A binder for the bacterial FHA protein has to meet a site of mixed chemistry. Its strands expose hydrophobic side chains next to backbone groups that need hydrogen-bond partners, and charges of both signs lie close by. The problem is to cover the nonpolar surface without stripping water from polar groups and leaving them unpaired.

The target sequence is: MVLSKVVTTIGKPGVAVASITKRHQGHVLAHVEGPDRPLLNGTPMGESPVPLKHGDRITLAGTEMQFEQG

The starting binder is a nanobody (VHH): QVQLVESGGGPVEAGGSLRLSCAASGRTFDIEAMAWFRQAPGKEREFLSVLFGEIPLTSIADSVKGRFTMSRDPAKITVYLQMNGLKPEDTAVYYCAAYEPRDGDVVQPPNVEYDWGQGTQVTVSS

Structure prediction before any mutation:
């Protein structure tokens, strides 16, 4: 089942699309496109990619997801 | 191609519990996410929960948070939906879904076109 993938793109085209990139030291969230910015822990993202931490909540196109990693 | 088979539905009394299973077979290596949805008569299909294969993201709909829990068997391409505290409002056909990326596709777990199972009926009596 497990496949190796460096970048996973999530969201809804035309609304809000984000990417999560696997890096050596963790995962990075970035806004890709759309008028609605992803919310990170309730705060709209800025222009720059941000590292994700265990327990972070990502809201994208009205759906809340939780990031859980050690 | 991916084939999804749901099981574990049936009649249950209000307050009871059920555990639904979804076994994936076929070309499962490309599955990036698996999800549960339900559809009550006369209503639109409702997103319940999603698990991703490659990244540690989870989601569960507010309407069932605290009562339903999605999990997977790490040794198999099988996901589960544990449903506790069932109410007559939970009566629906429950669908397993899998997302396989196609070239250039964006993964949209609650809003993407999934490959769907045939569904399993859950009927909660009062």
């Amino acid at each position: 089942m497990v496949l190796s993938k460096v970048v996973t793109t999530i969201g809804k085209p035309g609304v809000a699309v984000a990417s999560i990139t696997k890096r050596h030291q963790g995962h990075v969230l970035a806004h890709v496109e759309g008028p609605d910015r992803p919310l990170l822990n309730g705060t709209p993202m800025g222009e720059s990619p941000v590292p994700l931490k265990h327990g972070d909540r990502i809201t994208l196109a009205g759906t809340e997801m939780q990031f859980e990693q050690g | 191609q991916v084939q999804l088979v749901e099981s574990g539905g049936g009649p249950v009394e209000a307050g009871g519990s059920l555990r639904l299973s979804c076994a994936a077979s076929g070309r499962t290596f490309d599955i990036e996410a698996m999800a549960w949805f339900r559809q009550a008569p006369g209503k639109e299909r409702e997103f319940l929960s999603v698990l991703f294969g490659e990244i540690p993201l989870t989601s569960i709909a507010d309407s069932v948070k605290g009562r339903f829990t999605m999990s997977r068997d790490p040794a198999k391409i099988t996901v589960y939906l544990q449903m506790n505290g069932l109410k007559p409002e939970d009566t629906a056909v429950y669908y397993c879904a899998a997302y396989e990326p196609r070239d250039g596709d964006v993964v949209q777990p609650p809003n993407v076109e999934y490959d769907w199972g045939q569904g399993t009926q859950v009927t909660v009596s009062s």

Every structure and binding effect described here comes from computation, not experiment. Residues are numbered sequentially along each chain, without an antibody numbering scheme.

In the starting model, the binder's CDR2 lays F52, I55, P56 and L57 across a surface that includes target I10, I20, H27, M65 and F67, while the backbones of binder P56 and T58 bond to target E68 and Q66. In CDR3, V106 rests on target T9 and I10, and V107 pairs its backbone with target T9 and G11. CDR1 adds a salt bridge from E32 to target K5. Each new design is made from the best design so far and compared with it, and its swaps are kept only if it scores higher.

P56->G, in CDR2, is predicted to be tolerated, with no gain. The proline ring lies against target H27, F67, E68 and Q69. Glycine gives up that packing, and binder I55 loses touch with target I20, but the backbone hydrogen bond to target E68 survives. The main chain may therefore matter more here than the ring. P56 stays.

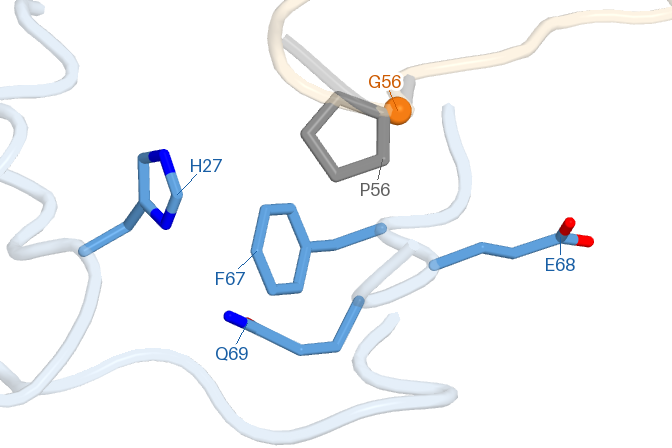
P56->G beside target H27, F67, E68 and Q69, with the old side chain in gray, the new one in orange and target residues in blue. Each close-up shows one of several predicted models, with close polar atoms joined by dashes; the description keeps to bonds found in a majority of the models.

E32->D, in CDR1, scores level with the starting design. Glutamate forms a salt bridge with target K5, whereas aspartate, one methylene shorter, holds no consistent contact. Ion pairs exposed to water often contribute little, which could explain why losing this one goes unpenalized.

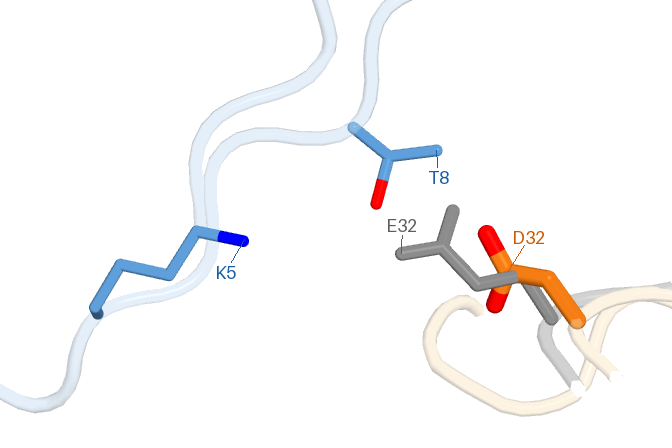
E32->D near target K5 and T8.

With I55->V, in CDR2, predicted binding is essentially unchanged. Valine touches target T8 and I20 just as isoleucine does. Both are branched hydrophobic residues, and the extra carbon of isoleucine appears dispensable.

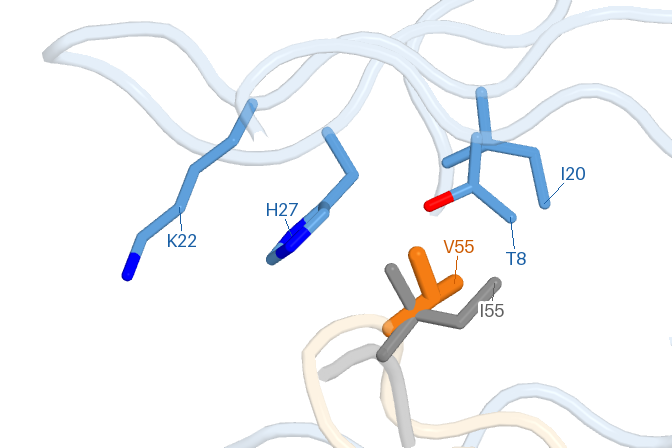
I55->V among target T8, I20, K22 and H27.

The design E54->D/L57->Q/P101->N/P109->G scores below the starting design. It cannot be placed reliably on the target, so only the old contacts offer clues. Binder E54 and P101 merely graze the target's N-terminal region and P109 has no lasting contact, but L57 sits against target I20, M65 and F67. A polar amide in that hydrophobic patch is a plausible cause, although the swaps are not separated here.

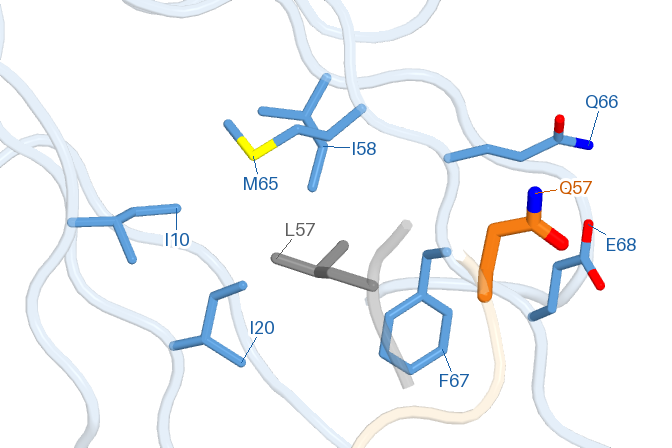
L57->Q laid onto the earlier design's pose, with target residues including I20, I58, M65 and F67.

T58->Y, in CDR2, is predicted to be neutral. Threonine and tyrosine make the same main-chain hydrogen bond with target Q66. When a residue engages through its backbone, its side chain can often change considerably with little effect.

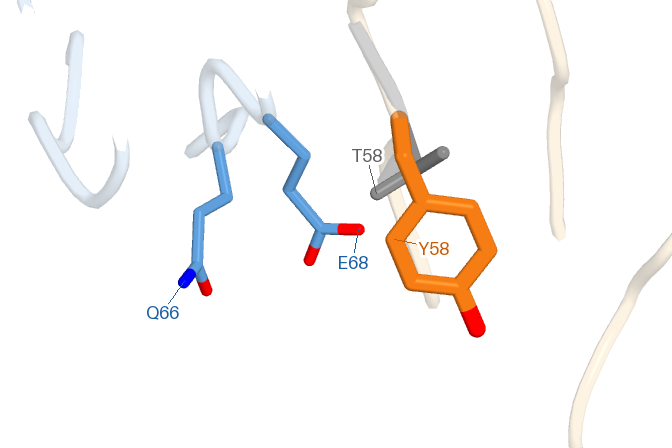
T58->Y alongside target Q66 and E68.

L57->E is predicted to be damaging. The leucine's contacts with target I20, M65 and F67 give way to a complex whose arrangement is uncertain. This time the swap stands alone, so the loss belongs to position 57. The likely reason is that a carboxylate is costly to dehydrate, and these nonpolar side chains offer it nothing in return.

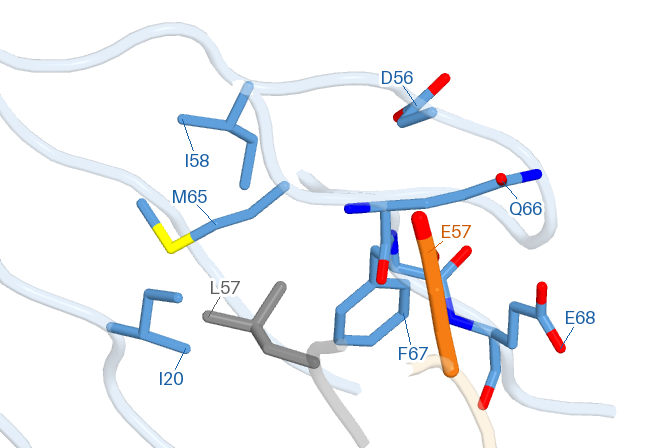
L57->E overlaid on the earlier design's pose, near target I20, D56, M65 and F67.

A design carrying I55->Y is expected to be a weaker binder. Isoleucine fits against target T8 and I20, while tyrosine yields no trustworthy binding geometry. Since valine is tolerated, this spot seems to suit a compact aliphatic group and may lack room for a ring. The starting design remains the best design so far.

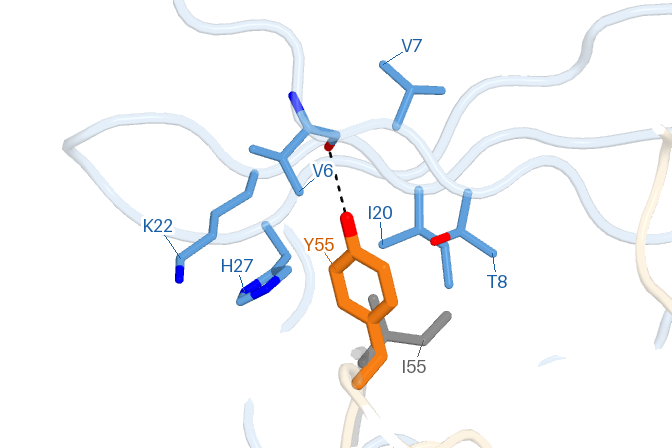
I55->Y with target V6, V7, T8, I20, K22 and H27.

G53->W, in CDR2, scores above the starting design and is carried forward. Glycine only brushes target M1, and tryptophan has no persistent target contact in this model, so local packing does not explain the gain. Elsewhere, binder Q108 acquires a backbone hydrogen bond with target G11. Replacing a flexible glycine might steady the loop, but that is conjecture.

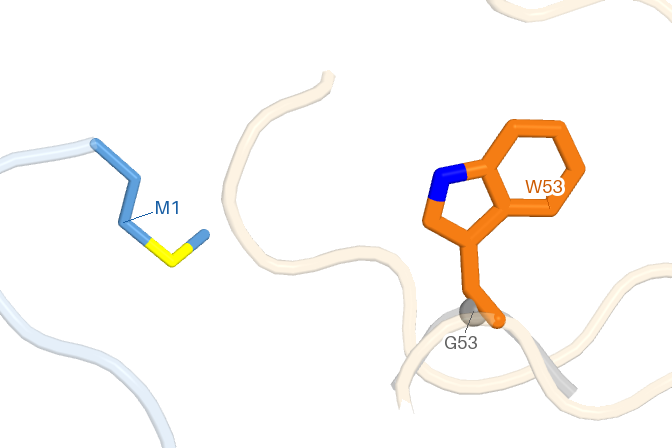
G53->W and target M1.

S59->R, in CDR2, scores far below the best design so far. Serine hydrogen-bonds to the backbone of target E64 and nestles against M65; with arginine, no dependable complex emerges. A long, charged side chain probably cannot fit where the two chains run this close together.

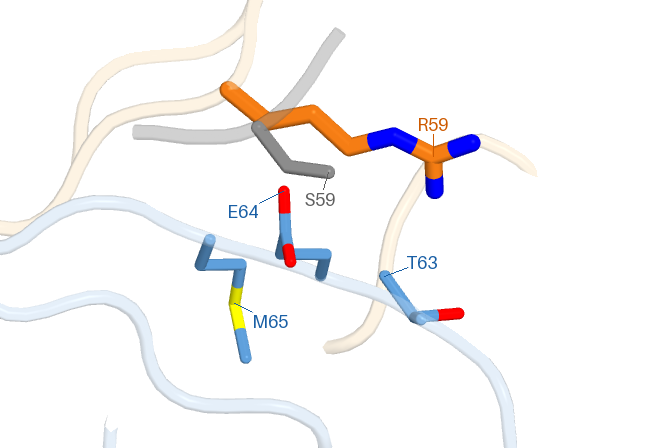
S59->R next to target T63, E64 and M65.

L57->R is predicted to be severely damaging. In the best design so far, leucine contacts target M65 and F67, and the arginine design has no well-defined placement. Both charge signs now do harm at this position, which points to a need for nonpolar packing more than to repulsion from any particular target charge.

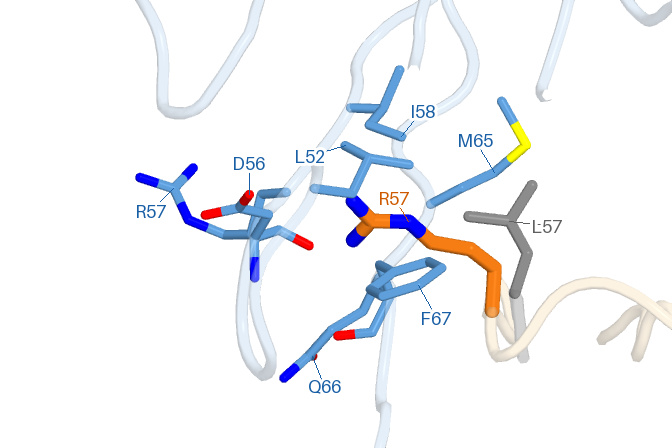
L57->R laid onto the earlier design's pose, with target residues including D56, I58, M65 and F67.

P56->E/L57->I/S59->D/Q108->E is expected to give a much weaker binder. All the replaced residues touch the target: P56 around H27 and F67, L57 at M65 and F67, S59 at E64 and M65, and Q108 at G11 and L60. The new geometry is too uncertain to read. Acids placed near target E64 and E68 may be repelled, and isoleucine may fit differently from leucine, but no single swap can be blamed.

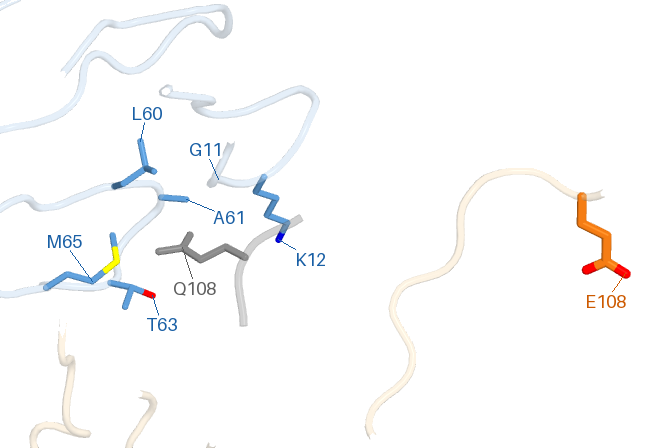
Q108->E overlaid on the earlier design's pose, near target G11, K12, L60 and A61.

Q108->D, in CDR3, is predicted to be advantageous and joins W53 in the best design so far. Glutamine lies against target G11 and bonds to the backbones of G11 and L60, whereas aspartate only skims G11 and K12. The gains appear elsewhere: binder I55 reaches target H27, binder P109 meets target M65, and binder V107 recovers its backbone bond with target T9. A shorter side chain may let the loop settle, perhaps helped by the positive charge of target K12.

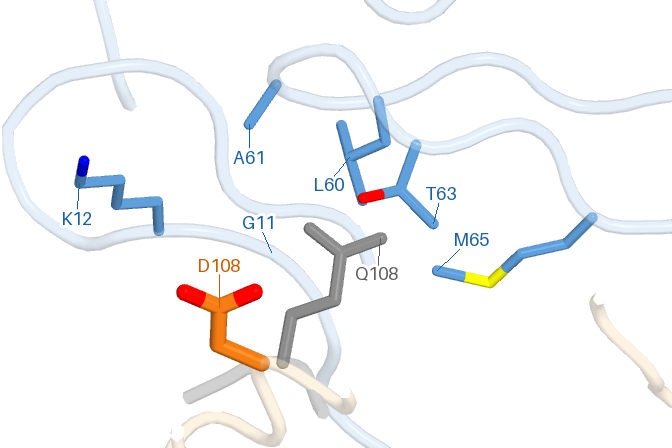
Q108->D among target G11, K12, L60, A61, T63 and M65.

S59->G scores above the best design so far and is kept. Glycine lacks serine's hydrogen bond to target E64 and makes only faint contact with E64 and M65. Binder D108 now rests on target G11, binder P109 leaves target M65, and binder D62 comes near the like charge of target E64. These contacts do not obviously add up to a gain. Given the losses with arginine and with the combination containing aspartate, small size may be what counts here.

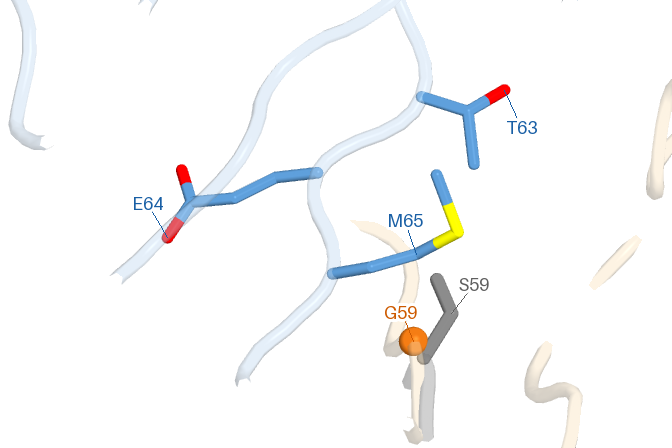
S59->G beside target T63, E64 and M65.

P110->K, in CDR3, is predicted to be tolerated but no better, so it is set aside. Proline makes glancing contact with target T63, while lysine hydrogen-bonds to the backbone of target G62. Binder E54 also gains a hydrogen bond and a salt bridge with target K22, and binder D108 lifts off target G11. The new polar contacts may do little more than replace bonds to water.

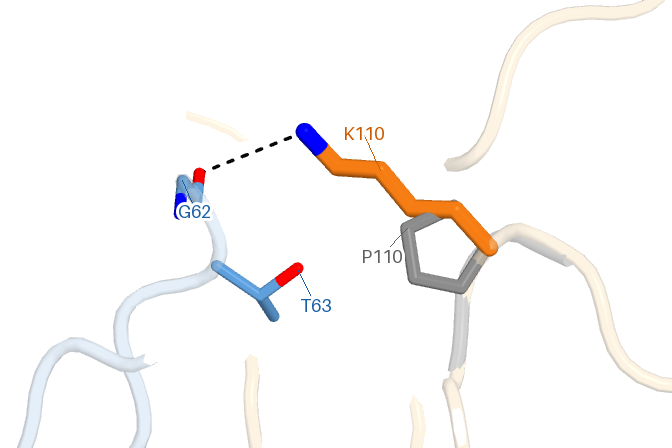
P110->K near target G62 and T63.

I31->L, in CDR1, scores about the same as the best design so far and is not retained. Neither isomer stays in contact with the target in these models, so moving the side chain's branch point has little to act on.

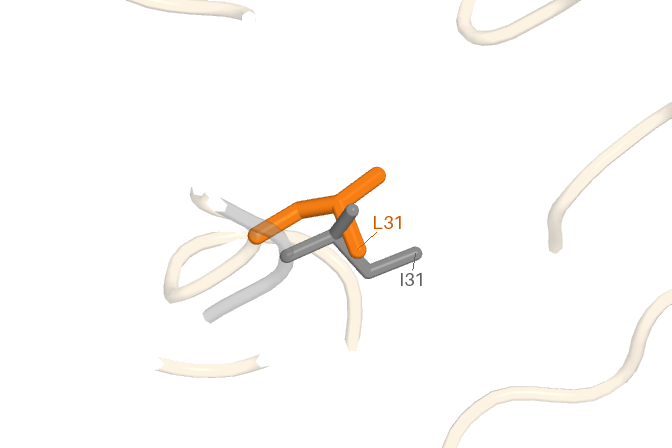
I31->L, with no target residue close enough to be drawn.

P110->R leaves predicted binding where it is. Arginine turns proline's slight contact with target T63 into a hydrogen bond, and binder E32 settles against target K5. As with lysine, a long cationic side chain appears to have room here without conferring an advantage.

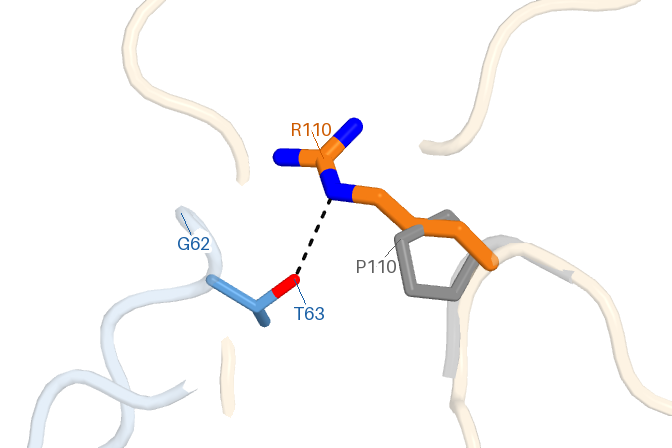
P110->R with target G62 and T63.

D108->R is expected to weaken binding. Aspartate touches only target G11, whereas arginine spreads over T9, I10 and G11 and hydrogen-bonds to T9. However, binder V106 loses its hold on target T9 and I10. Arginine seems to displace a useful hydrophobic neighbor, a cost apparently not repaid by its own contacts or by the separation of binder D62 from target E64. D108 stays.

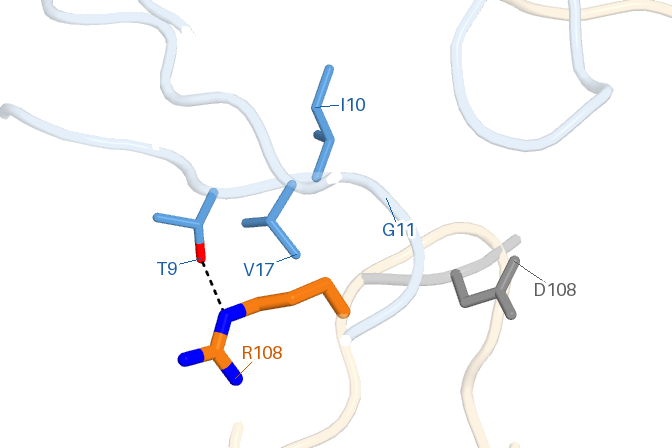
D108->R with the old binder laid onto the new pose, beside target T9, I10, G11 and V17.

F29->L/I31->L/E54->S/P110->K scores above the best design so far, and the whole set is carried forward. Binder F29 and I31 have no stable target contact, but L29 lies against target M1 and L3 and pairs backbones with L3, while L31 meets target V2. Where E54 grazes target K22, S54 rests on target K5 and bonds to its backbone. K110 again bonds to the backbone of target G62.

Around these swaps, binder T28, E32 and F47 gain contacts with target M1, K5 and T63, respectively, and binder D108 loses its packing against target G11. Engagement of the target's N-terminal segment is a plausible source of the gain. Because I31->L and P110->K are each neutral alone, it probably involves L29, S54 or cooperation among the swaps.

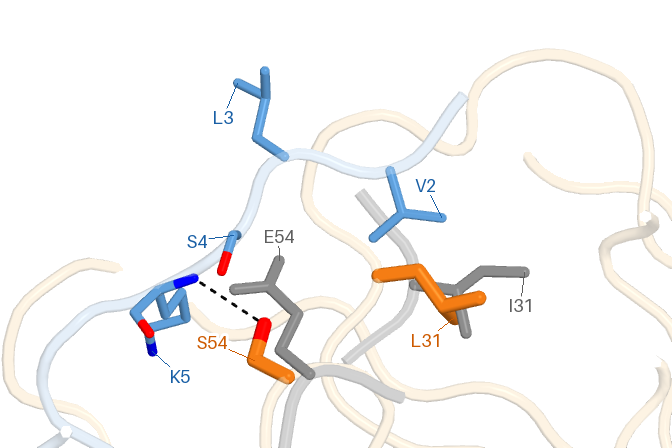
E54->S and I31->L along target V2, L3, S4 and K5.

E32->N is predicted to be tolerated without benefit, so E32 remains. Asparagine still leans on target K5 but cannot form the salt bridge, and binder P109 picks up a contact with target I10. Together with the aspartate result, this suggests that the ion pair is optional.

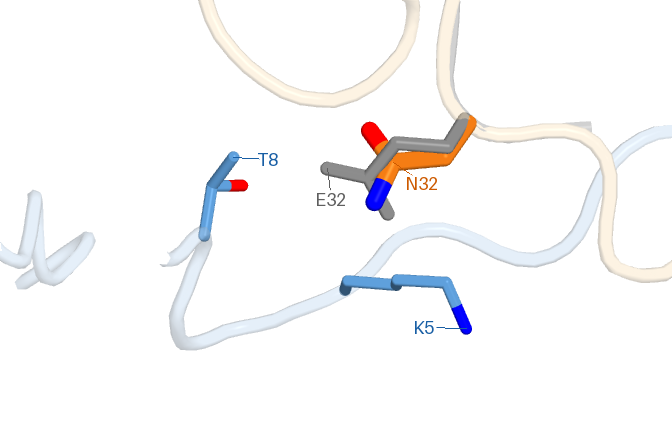
E32->N beside target K5 and T8.

The best design overall carries F29->L/I31->L/G53->W/E54->S/S59->G/Q108->D/P110->K. It scores far above the starting design, and its interface is predicted with confidence.

Its sequence is: QVQLVESGGGPVEAGGSLRLSCAASGRTLDLEAMAWFRQAPGKEREFLSVLFWSIPLTGIADSVKGRFTMSRDPAKITVYLQMNGLKPEDTAVYYCAAYEPRDGDVVDPKNVEYDWGQGTQVTVSS

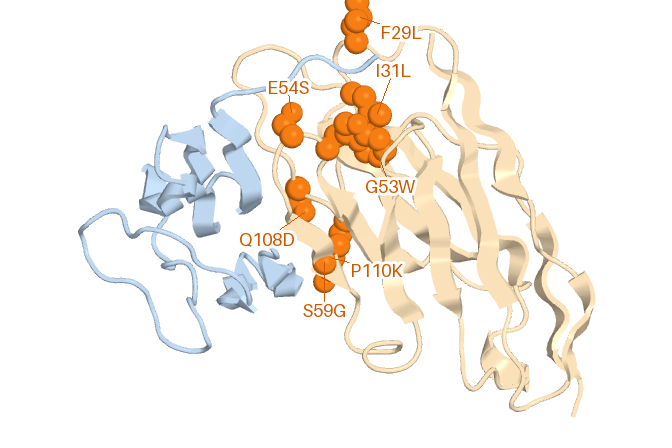
The whole final complex, with the target in pale blue, the binder in pale orange and side chains that differ from the start as orange spheres.

Against this target, the predictions favor backbone pairing supported by modestly sized hydrophobic side chains. Binder positions 56 and 58 bond to target E68 and Q66 through the main chain, and each tolerates a very different side chain. Binder V107 pairs with target T9 and G11, with V106 and F52 covering target I10, though these binder residues are never varied. The clearest side-chain preferences are leucine at 57, facing target I20, M65 and F67, and a compact aliphatic residue at 55.

Around that core, the predictions favor glycine at binder position 59, the short aspartate at 108, and tryptophan at 53, which reaches target V2 in the final model. They also favor, as a group, the swaps that bring binder L29, L31 and S54 onto the target's N-terminal segment. Positions 32 and 110 are permissive, and gaining or losing a polar contact there changes little by itself. The things to avoid, on these predictions, are a charge at 57, a bulky ring at 55, a long charged side chain at 59, and a residue at 108 that competes with V106 for the target's strand.